Designing a nanobody against a transthyretin-like protein

The target was a transthyretin-like family protein from the nematode Caenorhabditis brenneri, possibly a single domain of it.

Target sequence: MSPLTCSLTIFLFLFAVNAQYTYFDVSGVLICPFNAPYREVRLMEIDSWPSKNEPVSDWVASTSLRPPHKFHVKGKQFDDPGSEFEMELWIRHNCTDRGNTMELHYDMGDFKIASSEDITYTKIYEIDIYNKGEED

The starting binder was a nanobody (VHH): QVQLVESGGGLVQAGGSLRLSCAASGFTVSERSMYWYRQAPGKEREWVAAIYALTGDTEYADSVKGRFTISRDNAKNTVYLQMNSLKPEDTAVYYCYVALGGTYWGQGTQVTVSA

Backbone model:
């Protein structure tokens, strides 16, 4: 067997070992001065053009039916290490004087991408949503 | 028009099983996360189970984990709640729920578990 054949095999194994996931476990309270019944949240990874923003979770409805309006959403994302994920929590709600639906994009900031092992970011937010966001 | 219609409730002995159905119209169940809630007499309505649209993952309240299973049949546009090892504490009206720019509830189906 040639030394070249052994070197190629070792090189392929090294590439297979480096994939790691970054996990997000995000919860908190959506603050509204009245009992607006519609609230959904989604974790989003924000990318610069020409890349598109990427959902990191499903849209998840708040399970509490009365104030405090709690939420809990989980997701995971993969990318090559050496940079960060820019994360937002997207919030659809009808906590408005008119009762219309709005979409609020809450900036979570940047999170280091997992490198040598999986990483989990646990975040808790209290977010005022009253009349906030853009109309759908 | 969004409509949710529950069925499959009834009287069952403790340790028994029931399967609830939620027939949906006005939207496609595979495109929205779907939920089951229940309300026992004199208590607040509480969340029971969820099935998520994108991932297909399921989640359960602690009181029902390992006993209840939420699923969906996209061809029938229907969500199910399989309830096993039923206890008297599971006695409630069970409601299907979807969030679609608003809140939509079915009219509910009664489940009664006798000792």
């Amino acid at each position: 067997m040639s030394p070249l054949t052994c070197s190629l095999t070792i090189f392929l194994f090294l590439f297979a070992v480096n994939a790691q996931y970054t996990y997000f476990d995000v919860s908190g309270v959506l603050i509204c001065p009245f009992n607006a019944p519609y609230r959904e949240v989604r974790l989003m990874e924000i990318d610069s053009w020409p890349s598109k923003n990427e959902p990191v979770s499903d849209w998840v409805a708040s399970t509490s039916l009365r104030p405090p309006h709690k939420f809990h959403v989980k997701g995971k994302q993969f990318d090559d290490p050496g940079s960060e994920f820019e994360m937002e929590l997207w919030i659809r709600h009808n906590c408005t004087d008119r009762g219309n639906t709005m979409e609020l994009h809450y900036d979570m900031g940047d999170f280091k991408i997992a490198s040598s092992e999986d990483i989990t970011y646990t975040k808790i937010y209290e977010i005022d949503i009253y009349n906030k966001g853009e109309e759908d | 028009q969004v409509q949710l219609v529950e069925s499959g409730g009834g009287l069952v002995q403790a340790g028994g099983s029931l399967r609830l159905s939620c027939a949906a119209s006005g939207f496609t169940v595979s495109e929205r996360s779907m939920y089951w809630y229940r309300q026992a007499p004199g208590k607040e309505r509480e969340w029971v189970a969820a099935i998520y649209a994108l991932t297909g993952d399921t989640e359960y309240a602690d009181s029902v984990k390992g006993r209840f299973t939420i699923s969906r049949d996209n061809a029938k546009n229907t969500v199910y709640l399989q309830m096993n090892s039923l206890k008297p504490e599971d006695t409630a009206v069970y409601y299907c729920y979807v969030a679609l720019g608003g809140t939509y509830w079915g009219q509910g189906t009664q489940v009664t578990v006798s000792a």

The site consisted mostly of loops. Its main stretch ran from target Pro55 to Arg66 and offered exposed backbone, the acidic Asp58 and the hydrophobic Val60 and Leu65. A second patch comprised Ala36, Pro37 and Tyr38, with charged strand residues such as Glu40 and Arg92 nearby. Both chains are numbered sequentially, without an antibody numbering scheme.

All structures and binding outcomes here were predictions, with no affinity measurements behind them. Each step edited the baseline, meaning the best design up to that point.

Step 1. G101F+G102F changed two glycines in the binder's CDR3. Gly101 had made a backbone hydrogen bond to target Thr101, while Gly102 only grazed target Tyr38. Judged against the baseline, the pair conferred no appreciable change in predicted binding. Phe101 kept the hydrogen bond and lay against target Arg92 and Asp136, and Phe102 remained peripheral. The loop apparently had room for rings but little use for them, and the glycines stayed.

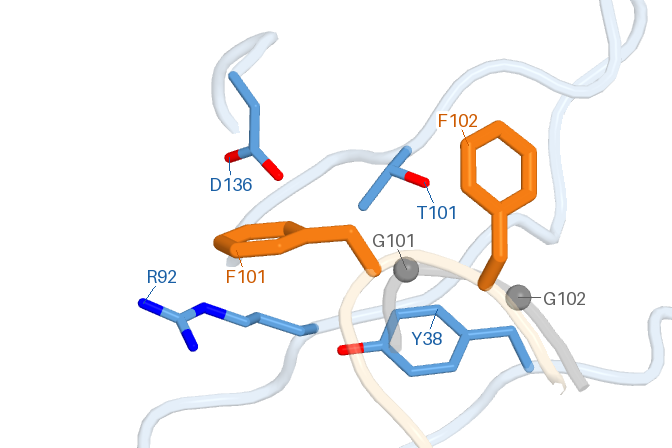
G101F+G102F near target Tyr38, Arg92, Thr101 and Asp136, with old side chains in gray, new ones in orange and target residues in blue. Throughout, dashed lines are the polar contacts of just the one model drawn; the description keeps to bonds found in a majority of the models.

Step 2. Y52S replaced a CDR2 tyrosine that had rested on target Asp58 and Val60. This variant was predicted to bind much worse and was dropped. No reliable binding geometry emerged. Serine retains a hydroxyl but lacks the ring, so the likely cause was the loss of a broad surface covering the target loop.

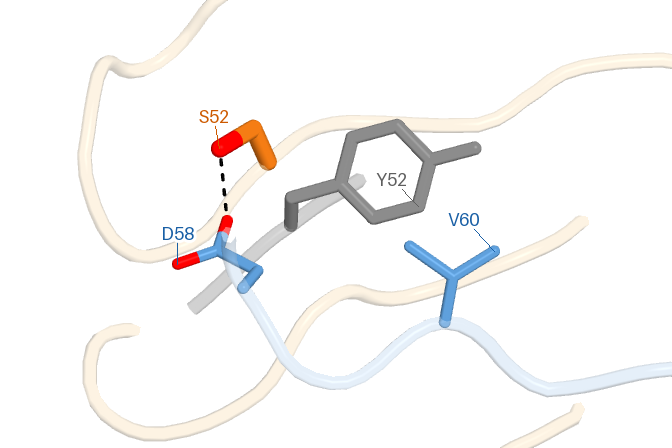
Y52S beside target Asp58 and Val60.

Step 3. T103N altered a CDR3 threonine that had packed against target Pro37 and Tyr38. The computed binding call was a gain, and the variant became the baseline. Asn103 gave up that packing and formed a hydrogen bond to the backbone of target Ala36. Its amide reaches farther than a threonine hydroxyl, which probably brought a donor within range of the backbone carbonyl.

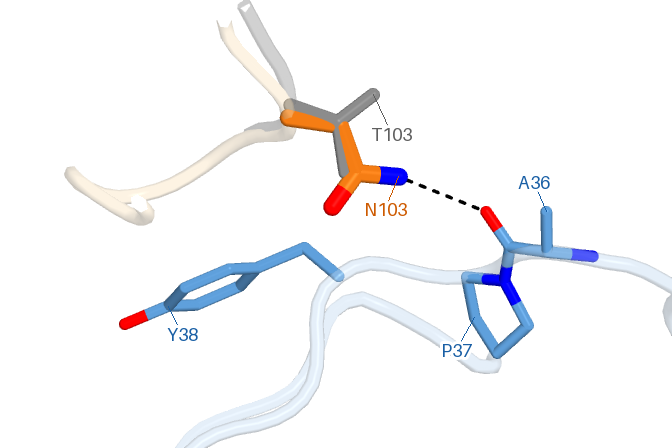
T103N with target Ala36, Pro37 and Tyr38.

Step 4. Y35L exchanged a CDR1 tyrosine that had both lain against target Ala61 and hydrogen-bonded to its backbone. Relative to the baseline, the edit sharply diminished predicted binding and was discarded. The complex could not be modelled with confidence. Leucine is shorter and has no hydroxyl, so it presumably could reproduce neither the bond nor the fit of the ring.

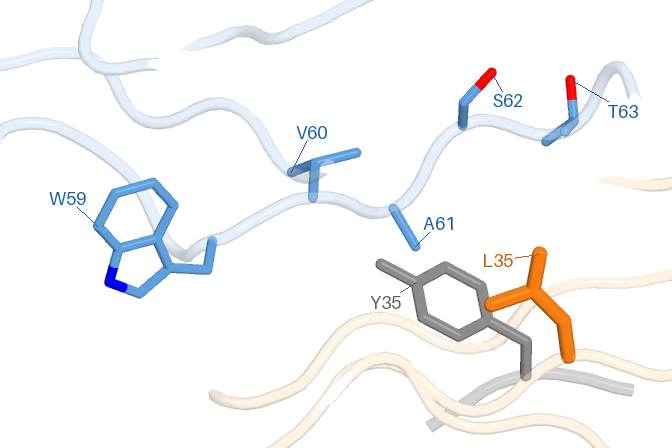
Y35L beside the target segment from Trp59 to Thr63.

Step 5. A99P changed a CDR3 alanine that had sat against target Tyr38 and Glu40. The variant was expected to bind better, and it was carried forward. Pro99 touched the same residues, while binder Asn103 gained packing with target Tyr38 and binder Glu44 with target Arg66. Proline adds a little nonpolar surface and restricts the backbone, so it may have filled the space better or steadied the loop.

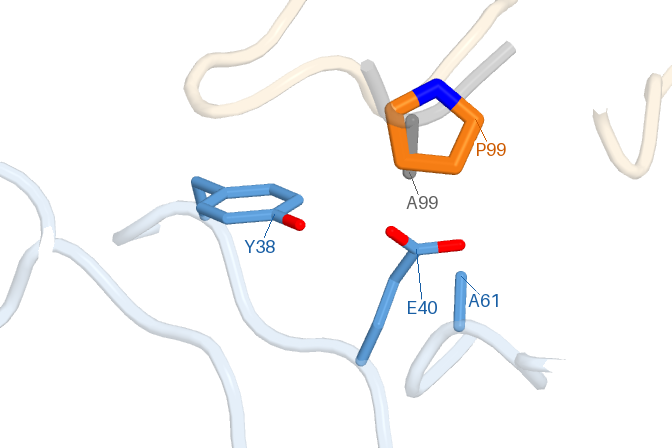
A99P with target Tyr38, Glu40 and Ala61.

Step 6. L54Y+G102T combined edits in CDR2 and CDR3. Leu54 had packed against target Pro55 and Asp58 and bonded to Asp58 through its backbone, while Gly102 had only brushed target Tyr38 and Asn94. The predicted call was a gain, and both edits entered the baseline. Tyr54 kept the leucine's contacts, Thr102 stayed at the margin, and binder Thr55 now packed against Asp58. Aromatic rings often sit well on proline, which offered one explanation, but neither edit was tested alone.

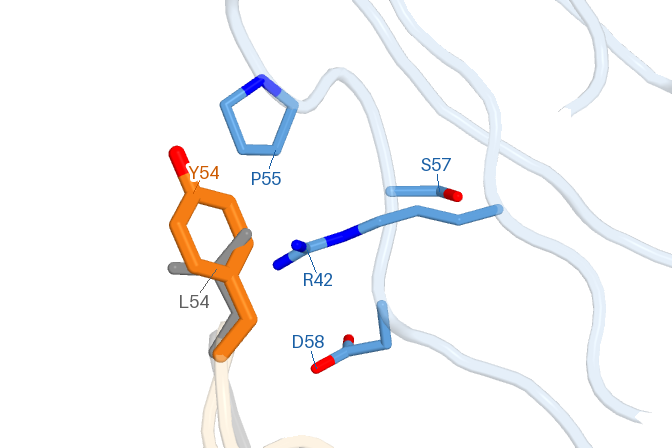
L54Y with target Arg42, Pro55, Ser57 and Asp58.

Step 7. N103L replaced the asparagine that bonded to the backbone of target Ala36 and leaned on target Tyr38. Compared with the baseline, it conferred weaker predicted binding, so Asn103 stayed. Leu103 packed against target Pro37 and Tyr38, much as the original threonine had, but made no hydrogen bond. This suggested that the polar link was worth more here than additional nonpolar contact.

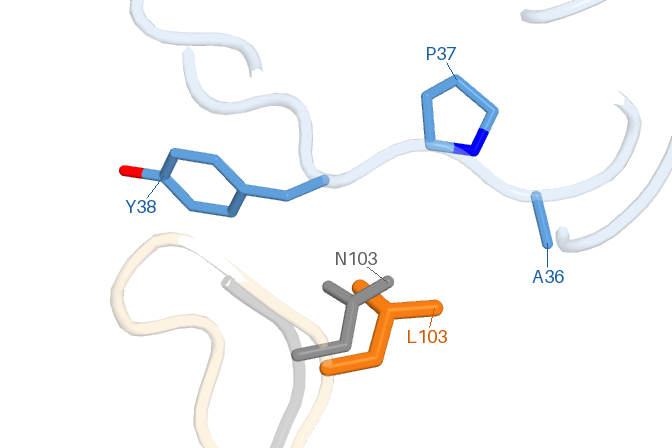
N103L with target Ala36, Pro37 and Tyr38.

Step 8. Y52K put lysine in place of the tyrosine covering target Asp58 and Val60. This variant was modelled as binding far worse and was set aside. It yielded no trustworthy arrangement on the target. A positive charge near Asp58 might seem attractive, but a thin, flexible chain was probably a poor substitute for a flat ring.

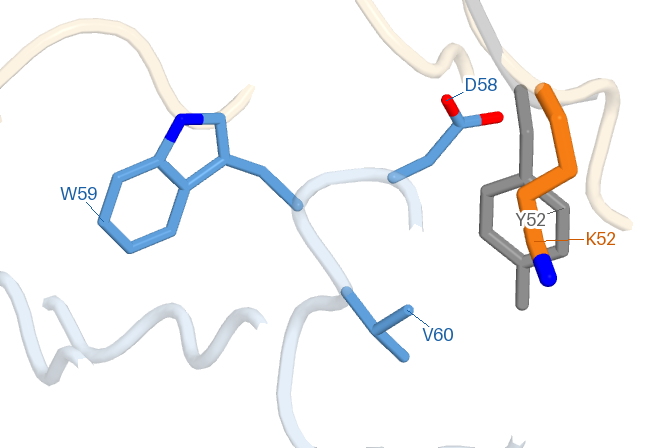
Y52K beside target Asp58, Trp59 and Val60.

Step 9. Y52N offered a neutral amide instead of the same ring over target Asp58 and Val60. The computed call was a large loss, and the baseline stood. Asn52 scarcely reached either residue, and the binder shifted. Binder Ser33 lost its hydrogen bond to the backbone of target Trp59, Tyr54 came away from target Pro55, and Thr55 lost its backbone bond to Asp58. Tyr52 thus seemed to hold its neighbours in position as well as making contacts of its own.

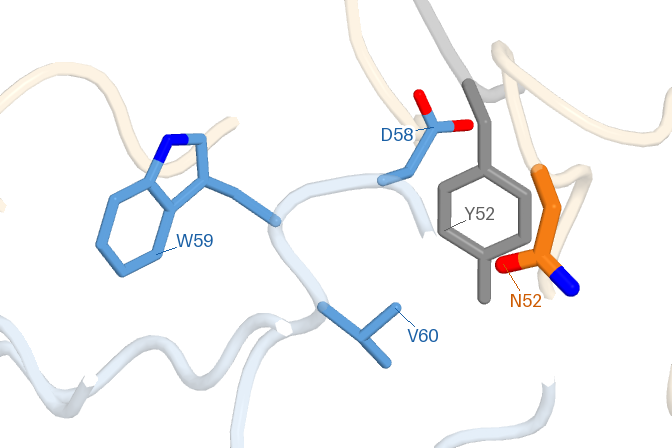
Y52N beside target Asp58, Trp59 and Val60.

Step 10. P99E replaced the proline, which in this baseline nestled against target Tyr38, Glu40 and Ala61. The edit conferred greatly diminished predicted binding and was not kept. No dependable model of the complex resulted. Glutamate would have brought a longer, negatively charged side chain close to target Glu40, so repulsion and crowding were both plausible causes.

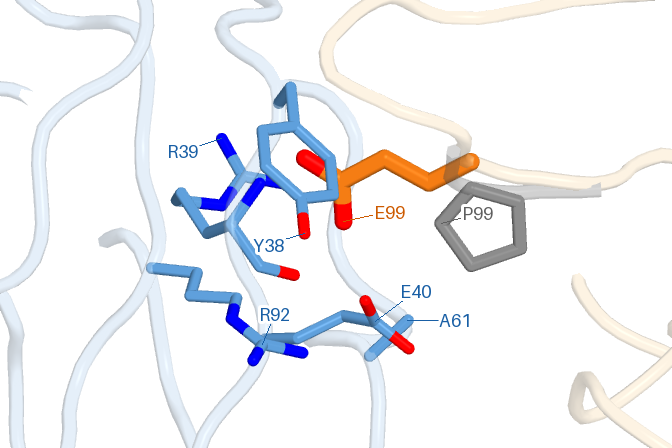
P99E overlaid on the baseline pose, with target Tyr38, Arg39, Glu40, Ala61 and Arg92.

Step 11. Y54A+G101D changed the tyrosine lying on target Pro55 and Asp58 and the glycine bonded to target Thr101. The variant was predicted to bind much worse, and neither edit was retained. Both positions kept their backbone hydrogen bonds, but Ala54 made none of the ring's packing contacts, and binder Thr55 no longer packed against Asp58. The missing surface was a likely contributor, although a penalty from the new charge at position 101 could not be separated from it.

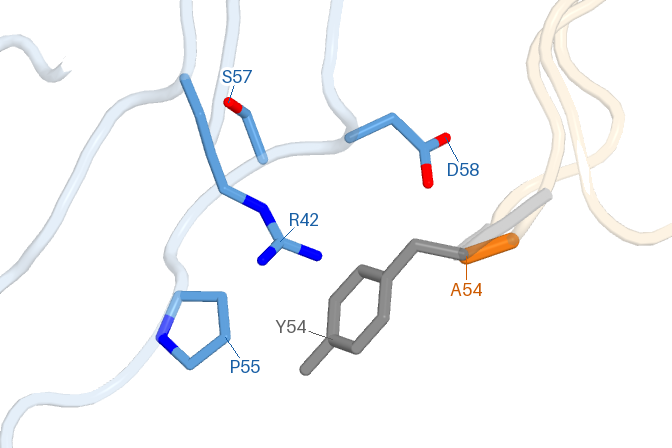
Y54A with target Arg42, Pro55, Ser57 and Asp58.

Step 12. S33R+Y54R introduced arginines into CDR1 and CDR2. Ser33 had hydrogen-bonded to the backbone of target Trp59, and Tyr54 had contacted target Pro55 and Asp58. The predicted call was a heavy loss, leaving the baseline unchanged. The binder could not be placed with any certainty. Arginine may have been too bulky for the serine's space, or unable to replace the ring, and the paired edit could not distinguish these possibilities.

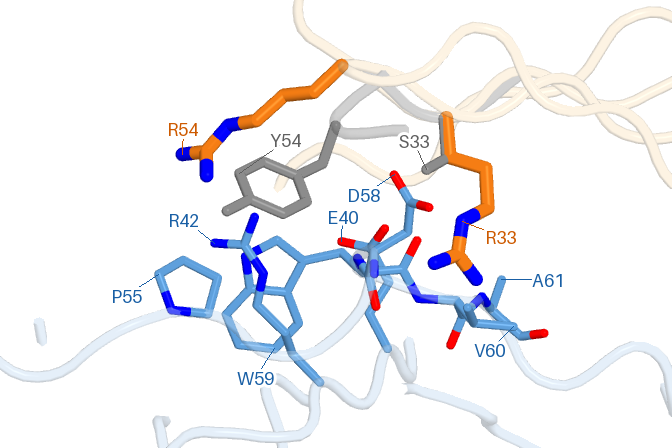
S33R+Y54R overlaid on the baseline pose, with target Glu40, Arg42, Pro55 and Asp58 to Ala61.

Step 13. T102H changed a CDR3 threonine that only skimmed target Tyr38 and Asn94. Against the baseline, it conferred essentially no change in computed binding, so Thr102 remained. His102 lightly touched the same residues and target Gly99. Elsewhere, binder Tyr37 gained a hydrogen bond to the backbone of target Ser62, while binder Glu44 lost its packing with target Arg66. Position 102 appeared to lie too near the rim for its side chain to matter much.

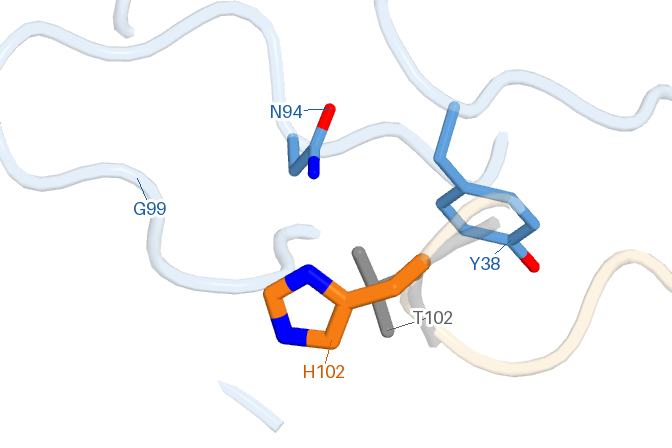
T102H with target Tyr38, Asn94 and Gly99.

Step 14. Y52V substituted a branched hydrophobic residue for the tyrosine on target Asp58 and Val60. This variant was expected to bind far worse and was dropped. Its position on the target was left unresolved. Taken with serine, lysine and asparagine, valine suggested that neither polarity nor hydrophobicity alone sufficed, and that the ring's size and shape mattered.

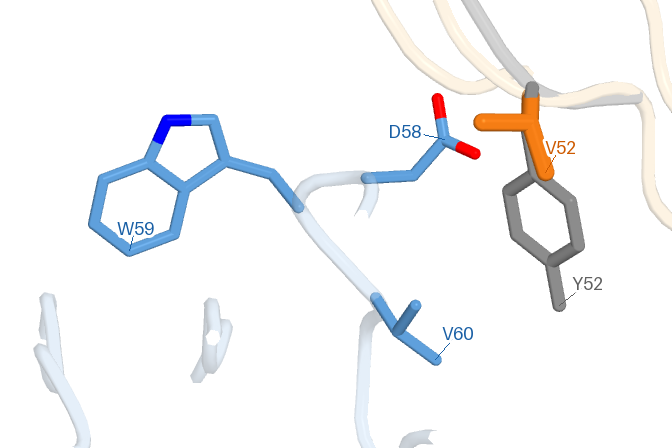
Y52V overlaid on the baseline pose, with target Asp58, Trp59 and Val60.

Step 15. P99D placed aspartate where proline had met target Tyr38, Glu40 and Ala61. The modelled call was a large loss, and Pro99 stayed. No credible bound structure was obtained. Shortening the acid relative to glutamate had not helped, which pointed to negative charge beside target Glu40 as a likely problem, perhaps compounded by losing proline's rigidity.

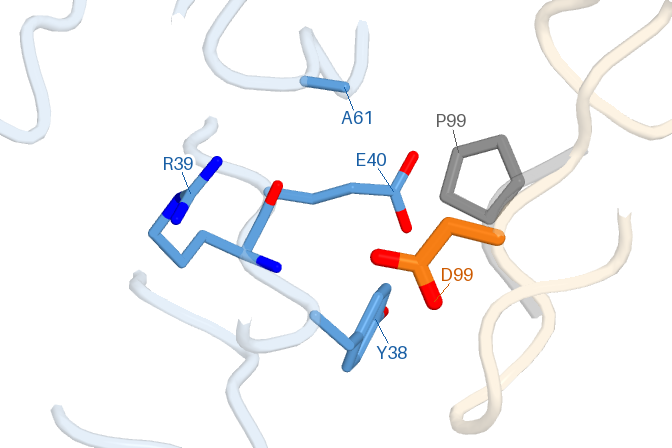
P99D overlaid on the baseline pose, with target Tyr38, Arg39, Glu40 and Ala61.

Step 16. N103D turned the amide that contacted target Ala36 and Tyr38 into a carboxylate of similar shape. Judged against the baseline, it severely diminished predicted binding and was not adopted. Asp103 made only glancing contact with target Ala36, Pro37 and Tyr38, and the hydrogen bond was gone. Charged aspartate cannot donate to a backbone carbonyl and is costly to strip of water, which may explain why it fared worse than leucine.

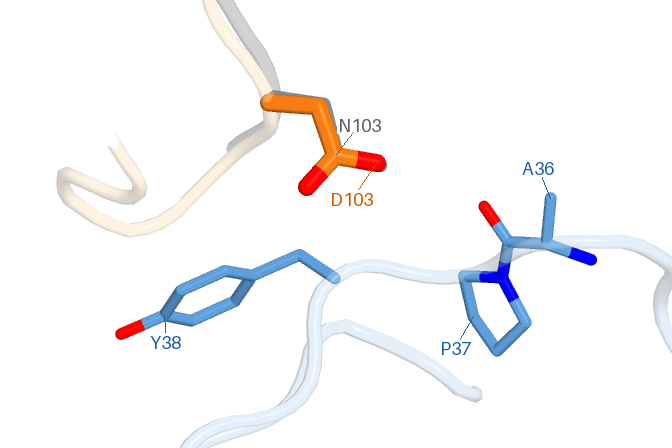
N103D with target Ala36, Pro37 and Tyr38.

The best design was the one reached at step 6, carrying L54Y+A99P+G102T+T103N. It was predicted to bind far better than the starting nanobody, with a confidently modelled interface.

Final sequence: QVQLVESGGGLVQAGGSLRLSCAASGFTVSERSMYWYRQAPGKEREWVAAIYAYTGDTEYADSVKGRFTISRDNAKNTVYLQMNSLKPEDTAVYYCYVPLGTNYWGQGTQVTVSA

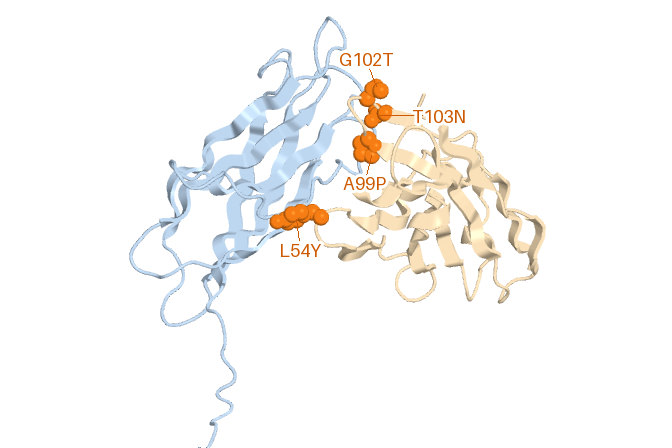
The whole final complex, with the target in pale blue, the binder in pale orange and side chains that differ from the start as orange spheres.

Along the target's main loop, the predictions favored tyrosines on the binder: Tyr52 over target Asp58 and Val60, and Tyr35 packed against and bonded to target Ala61. Every replacement tried at these two positions was heavily penalized. Tyr54 against target Pro55 and the small hydrogen-bonding Ser33 were also present in the best design, though both were tested only in paired edits. Binder Thr55 bonded to Asp58, and the framework contributed Trp47 against target Thr63, Tyr37, Arg45 and Trp105 around target Leu65, and a salt bridge from Glu44 to target Arg66. None of these supporting residues was varied.

In CDR3, the predictions favored a compact, uncharged proline at position 99, against target Tyr38 and Glu40, and a neutral hydrogen-bond donor, asparagine, at position 103 for the backbone of target Ala36. Position 102 tolerated varied side chains, and position 101, which bonded through its backbone, accepted phenylalanine in a paired edit. The predictions argued against removing the ring at 35 or 52, trading the amide at 103 for a purely nonpolar group, and placing an acid at 99 or 103.